# Variants of a minibinder against cytochrome c

The target is cytochrome c from Campylobacterales.

Target sequence: MKNIFKRLLITLFAVGSFSLLSASEMYIFQTANVKIDNNKAKLYIGTPVKVLKDVDDKNSLVEFSGMVFGNKLYINKDKSLLLASVEKSTFGKDGETKKVQAIIEKGYLASNPLEIWEEHEEFFYENCTQCHAAHAPTEHSMLEWDAILQTMNGFAQLDEEEAAYLARFVKATSNNGFYPKTKK

Starting binder sequence: SKLLVKLDSIRENIEAFLAQDVEGFEDRIKDILSLMNQAIATSEAGGSLDAINDLLDQIMSKSSDIIRETQSEQIRRAAGFIHFKSSKAVQ

In silico complex, binder last:
């Protein structure tokens, strides 16, 4: 395990002094197929969710909020990180914040972001020499990462799936992503 | 289980690979998908990690063969991604 990854994880936990208010907070371990308002939907990897209750031995009811743009929910108005998408419907009026609920299998929930991103960090160090030589994900905002990734030769050589995989990791773990140190 | 969730995620990556223009590799990618379906079924049935690891090793071997044989950067990278994720599934 790389020392940078360990230091990033220590930093994330050290900054989270408000943890008592988020005791039920968990994170989507892998992109999951769910239903939102009886429509088929996806809930995307890394997304913070509040666990409201266990529905049964295998499933939990979770809740999260996002900004509406048609059939998609984003972390912010800049559409920096996609949280959820729904098929054959919309989340409501564009630009509004909407709170949504879904039932999800417990295997798709992680309490520790390390469980989600360790694999992505290995990919990052193996495939993006310019990124890891000069940058830790926490050193930049999501918008700064968008700009950095657009200018890197190594990133341009990745296929669409690899590029999306890497981009989500650095933006989710960025200084204003899913786990910001200023989060209350 | 987290293992089963990881295996499902890799199956989606294999399906995405198969949906591309894969030239003459379609049948070989279908073989990889079949092996992943067996790994998922084994995991759902409570089978041993050794059995699942054997199936993952076969997926990695077949992915490596495609990487070596293809002239397409697109196909090489897609097979490489399947190889990478399969190598990390059991940790």

All structures and effects on binding here are a computer model's best guesses, not measurements.

## Mutant 1: p.Asp8Thr

For predicted binding to the target, is p.Asp8Thr an upgrade or a downgrade on the starting binder? An upgrade.

Binder position 8, in helix 1, only grazes target Tyr108 with either side chain. Elsewhere, binder Lys85 gains a salt bridge to target Glu119, and binder Lys88 settles against target Glu122. The local contact does not explain the gain, though shedding a negative charge near an acidic surface may help. This mutant becomes the baseline, on which further changes are made and against which they are judged.

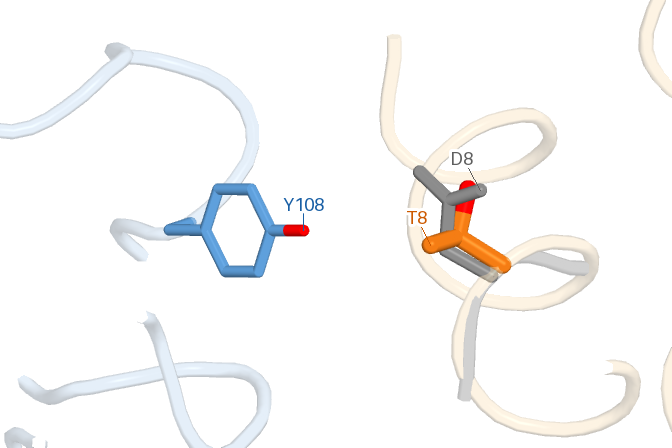
The p.Asp8Thr change beside target Tyr108, with the old side chain in gray, the new one in orange and the target in blue. The close-ups each come from a single predicted structure, whose polar contacts are dashed; a bond that most other predictions lack is treated as absent in the text.

## Mutant 2: p.Arg77Leu

Does p.Arg77Leu make this a better binder? No, it is predicted to make a far worse one.

In helix 4, binder Arg77 lies against target Leu158 and Glu162 and forms a salt bridge with the latter. Leucine touches target Gln157 and Leu158 but has nothing to offer a carboxylate, which is the likely problem. Binder Lys2 and Lys88 also lose some packing. The baseline keeps Arg77.

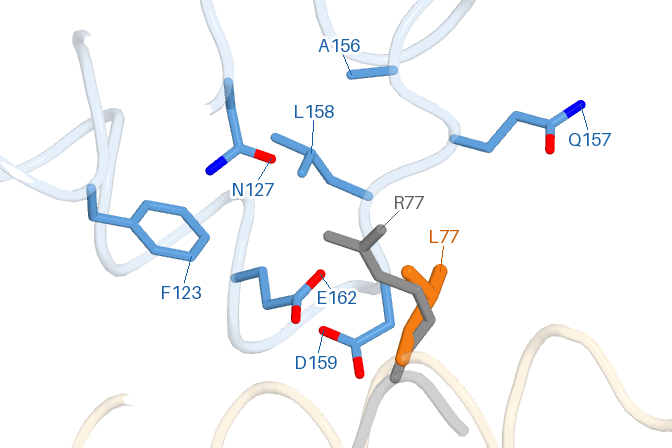
The p.Arg77Leu change with target Gln157, Leu158 and Glu162.

## Mutant 3: p.Phe81Tyr

How does p.Phe81Tyr rate for predicted binding? Very harmful, most likely.

Binder Phe81, in helix 4, nestles among target Phe123, Glu161, Glu162 and Tyr165. Tyrosine adds only a hydroxyl, yet the mutant cannot be placed reliably on the target, so its contacts are unknown. The site may lack the room or a suitable partner for that polar group. Phe81 stays.

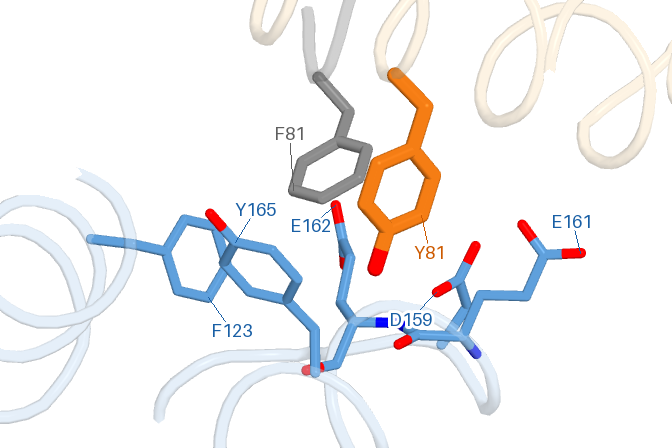
The p.Phe81Tyr change among target Phe123, Glu161, Glu162 and Tyr165.

## Mutant 4: p.Phe84Val

Is the p.Phe84Val mutant an upgrade or a downgrade for binding? A large downgrade, by prediction.

Binder Phe84 sits one turn further along helix 4 and rests against target Phe123. With valine, no trustworthy arrangement of the complex emerges. A short, branched side chain probably cannot reach as far as the ring does, and valine is also less suited to a helix. The baseline is unchanged.

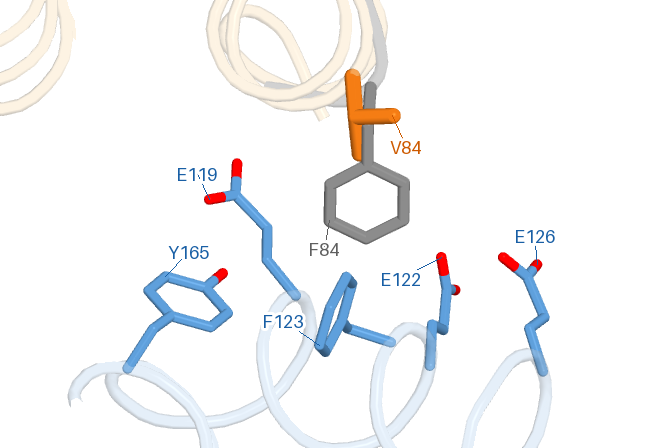
The p.Phe84Val change facing target Glu119, Glu122 and Phe123.

## Mutant 5: p.Phe81Arg

Does p.Phe81Arg improve the binder? No, its computed binding is much worse.

Arginine forms a salt bridge with target Glu161, but gives up the ring's contacts with target Phe123, Glu162 and Tyr165. Binder Asn13 also loses its hydrogen bond to target Glu161. Even with acidic neighbors, a charge pair here seems a poor trade for aromatic packing. The change is dropped.

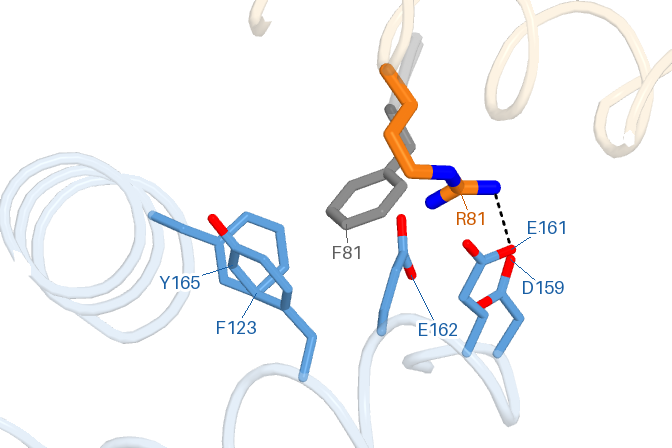
The p.Phe81Arg change with target Glu161, Phe123 and Tyr165.

## Mutant 6: p.Arg77His

How does p.Arg77His rate as a change to modelled binding? Neutral, most likely.

The salt bridge from binder Arg77 to target Glu162 gives way to a hydrogen bond with the same residue. Histidine also bonds to the backbone of target Gln157 and lies against Asp159 and Glu162. Set beside the leucine result, this suggests that a polar link matters more here than a full positive charge. With nothing gained, the baseline retains arginine.

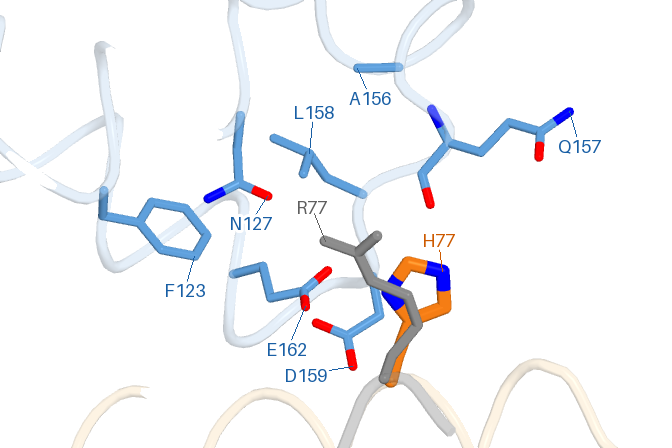
The p.Arg77His change near target Gln157, Asp159 and Glu162.

## Mutant 7: p.Phe81Ser

For binding to the target, is p.Phe81Ser an upgrade or a downgrade? The prediction is a steep downgrade.

Serine replaces the ring's packing with a hydrogen bond to target Glu161, and the binder shifts on the target. New contacts appear, including binder Lys6 with target Glu119 and binder Glu12 with target Asn33, while binder Lys2, Asn13 and Arg77 lose some of theirs. The ring presumably helps hold the whole binder in position, and the baseline keeps it.

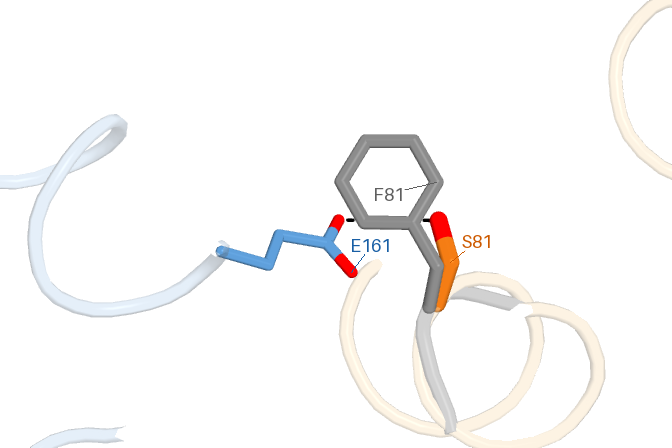
The p.Phe81Ser change beside target Glu161, with the old binder overlaid on the new pose.

## Mutant 8: p.Phe84Met

Does p.Phe84Met make for a better binder? No, a far worse one is expected.

Where binder Phe84 presses on target Phe123, methionine only skims that residue and target Tyr165. Binder Lys85 loses its salt bridge to target Glu119, although binder Arg77 gains a hydrogen bond to the backbone of target Ala156. A flexible hydrophobic chain apparently cannot stand in for a broad, flat ring. The baseline stands.

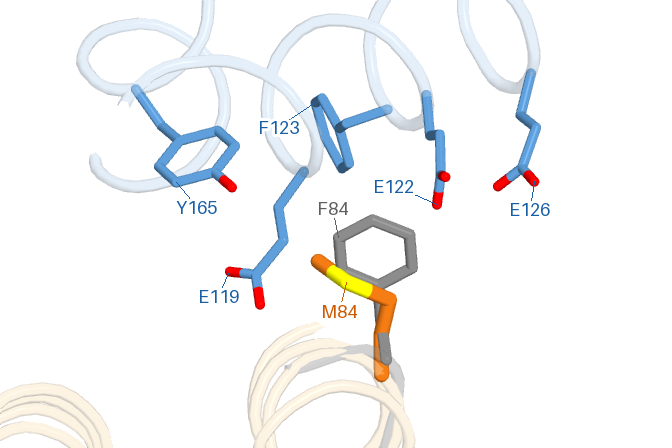
The p.Phe84Met change with target Glu119, Phe123 and Tyr165.

## Mutant 9: p.Thr8Arg

How does p.Thr8Arg rate for predicted binding? Beneficial, most likely.

Binder Thr8 merely brushes target Tyr108, whereas the longer, positively charged arginine reaches target Glu105 and forms a salt bridge. The order at this position now runs from acidic through neutral to basic, consistent with the side chain sensing that glutamate's charge. The Arg8 mutant becomes the baseline.

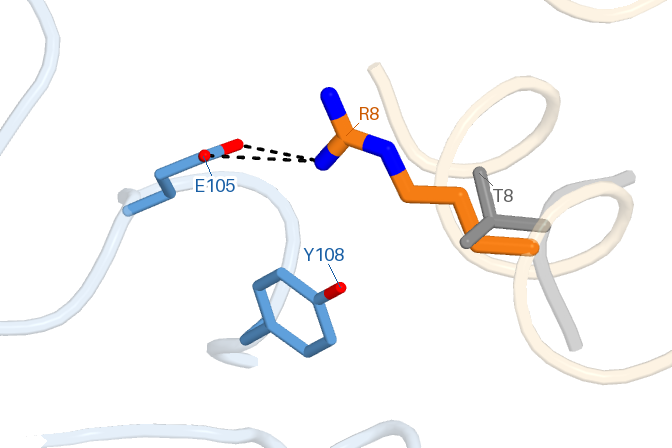
The p.Thr8Arg change beside target Glu105 and Tyr108.

## Mutant 10: p.Arg8Val

Is p.Arg8Val an upgrade or a downgrade? For modelled binding, a downgrade.

Valine at binder position 8 forfeits the salt bridge to target Glu105 and makes only glancing contact with target Tyr108, much as the similarly shaped threonine does. The bridge from binder Lys85 to target Glu119 also disappears. Lost charge pairing is the probable cost, and Arg8 is carried forward.

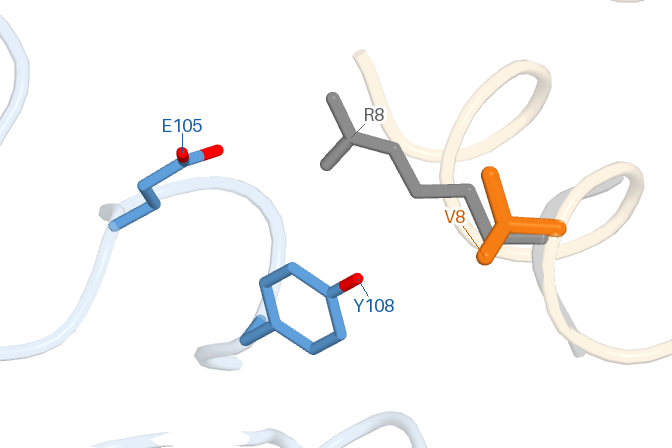
The p.Arg8Val change with target Glu105 and Tyr108.

## Mutant 11: p.Val5Phe

Does p.Val5Phe make this a better binder? No, it is predicted to be about the same.

In helix 1, binder Val5 sits against target Phe29, Gln30, Gly107 and Tyr108. Phenylalanine covers a similar patch, exchanging Gln30 for Glu105. Binder Glu12 gains polar links to target Asn33 and Lys42, and binder Lys2 swaps contact with target Ala110 for a bond to the Gly107 backbone, but binder Lys85 loses its salt bridge. The gains and losses appear to cancel, and Val5 stays.

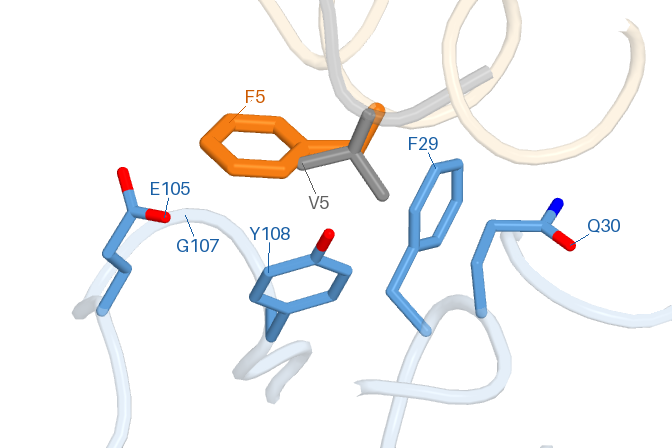
The p.Val5Phe change among target Phe29, Gln30, Glu105, Gly107 and Tyr108.

## Mutant 12: p.Phe84Ile

How does p.Phe84Ile rate as a change to computed binding? Severely harmful, most likely.

In the current baseline, binder Phe84 leans on target Glu122 and Phe123. Isoleucine makes no lasting contact with the target. Its binder neighbors Phe81 and Lys85 lose contacts too, while binder Lys6 picks up a salt bridge to target Glu119. As with methionine, hydrophobicity alone seems insufficient. The change is not kept.

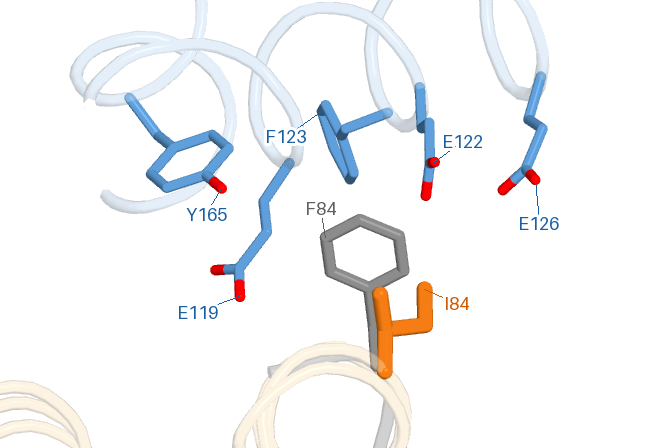
The p.Phe84Ile change facing target Glu119, Glu122 and Phe123.

## Mutant 13: p.Lys6Arg

For predicted binding, is p.Lys6Arg an upgrade or a downgrade? Neither; it is a sideways move.

Binder Lys6, in helix 1, lies against target Phe29, and arginine does the same. Both are long, positively charged side chains that can rest along an aromatic ring, which probably makes them interchangeable here. The baseline keeps lysine.

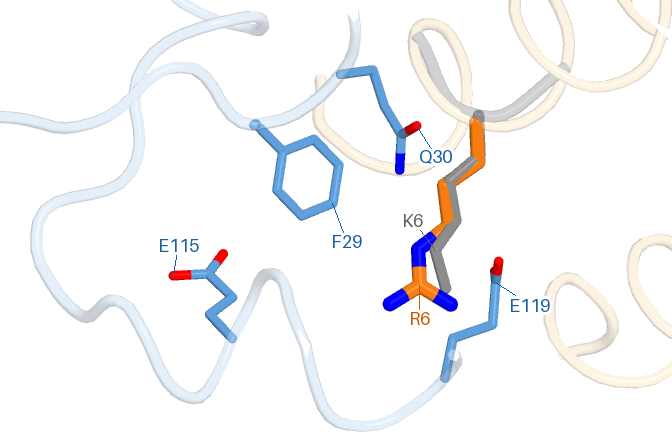
The p.Lys6Arg change near target Phe29, Gln30, Glu115 and Glu119.

## Mutant 14: p.Arg8Glu

Is the binder better with p.Arg8Glu? No, it is expected to bind far worse.

Glutamate at binder position 8 forms a hydrogen bond with target Tyr108, but the salt bridge to target Glu105 is gone. Reversing the charge plausibly turns attraction into repulsion, which also fits aspartate ranking below threonine. Arg8 remains in the baseline.

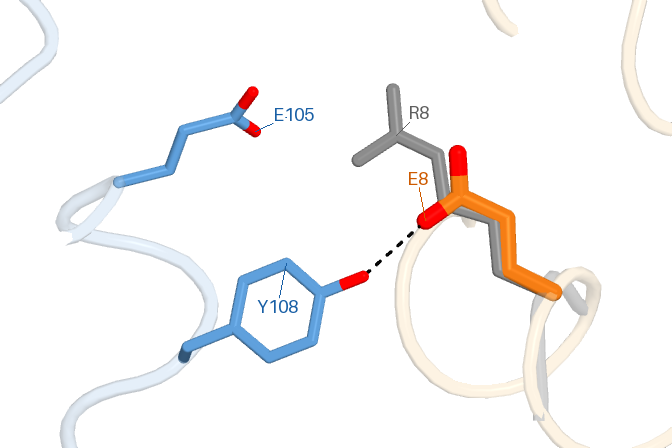
The p.Arg8Glu change beside target Glu105 and Tyr108.

## Mutant 15: p.Phe81Asn

How does p.Phe81Asn rate for modelled binding? Strongly harmful, most likely.

Of the target residues surrounding binder Phe81, asparagine keeps only a faint touch on Glu161. Binder Phe84 comes away from target Phe123, and binder Asn13 loses its bond to target Glu161. New polar links, such as a salt bridge from binder Arg77 to target Asp159, apparently cannot make up for the missing ring. The baseline is unchanged.

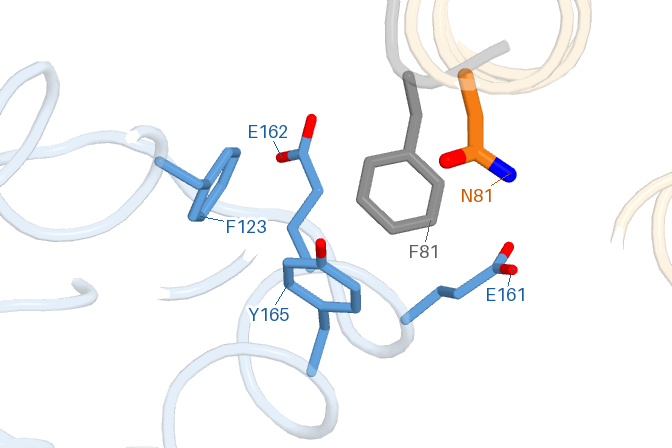
The p.Phe81Asn change among target Phe123, Glu161, Glu162 and Tyr165.

## Mutant 16: p.Phe84Asn

Is p.Phe84Asn an upgrade or a downgrade for binding? A large predicted downgrade.

Asparagine gives up the ring's hold on target Glu122 and Phe123 and finds no stable partner on the target. Binder Phe81 also loses contact with target Glu162, and binder Lys85 with target Tyr165. A small polar side chain seems unable to cover this surface or support the packing around it. Phe84 stays.

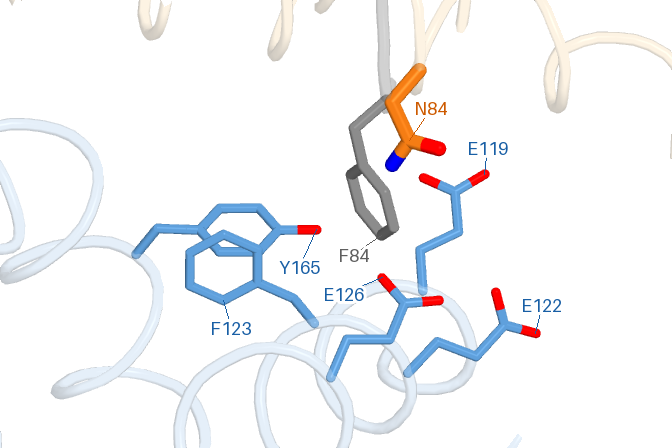
The p.Phe84Asn change with target Glu122, Phe123 and Tyr165.

## The resulting design: p.Asp8Arg

The best design overall is mutant 9, whose predicted binding is far better than that of the starting binder and whose interface is modelled with confidence. Its only net change is p.Asp8Arg, reached by way of threonine.

Final binder sequence: SKLLVKLRSIRENIEAFLAQDVEGFEDRIKDILSLMNQAIATSEAGGSLDAINDLLDQIMSKSSDIIRETQSEQIRRAAGFIHFKSSKAVQ

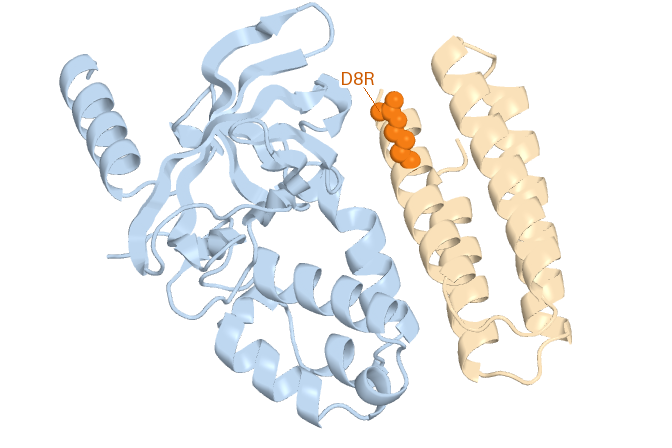
The whole final complex, with the target in pale blue, the binder in pale orange and the p.Asp8Arg side chain as orange spheres.

## What this target wants from a binder

The predictions favor phenylalanine at binder positions 81 and 84 in helix 4. Both rings meet target Phe123, and Phe81 also meets target Tyr165. Every replacement tried fares far worse, including tyrosine at 81 and hydrophobic residues at 84, so shape appears to matter as well as hydrophobicity.

Around these rings, the predictions favor partners for the target's glutamates. Binder position 8 does best with arginine, paired with target Glu105. Binder position 77 accepts arginine or histidine, each linked to target Glu162. Binder Lys85 and Lys88 pair with target Glu119 and Glu122, although neither lysine is varied here.

Helix 1 also covers target Phe29, Gln30 and Tyr108, and this patch looks more tolerant: valine or phenylalanine serves at binder position 5, and lysine or arginine at 6. The changes to avoid, by these predictions, are an acidic residue at 8, a nonpolar one such as leucine at 77, and the loss of either phenylalanine, even in exchange for a new hydrogen bond or salt bridge.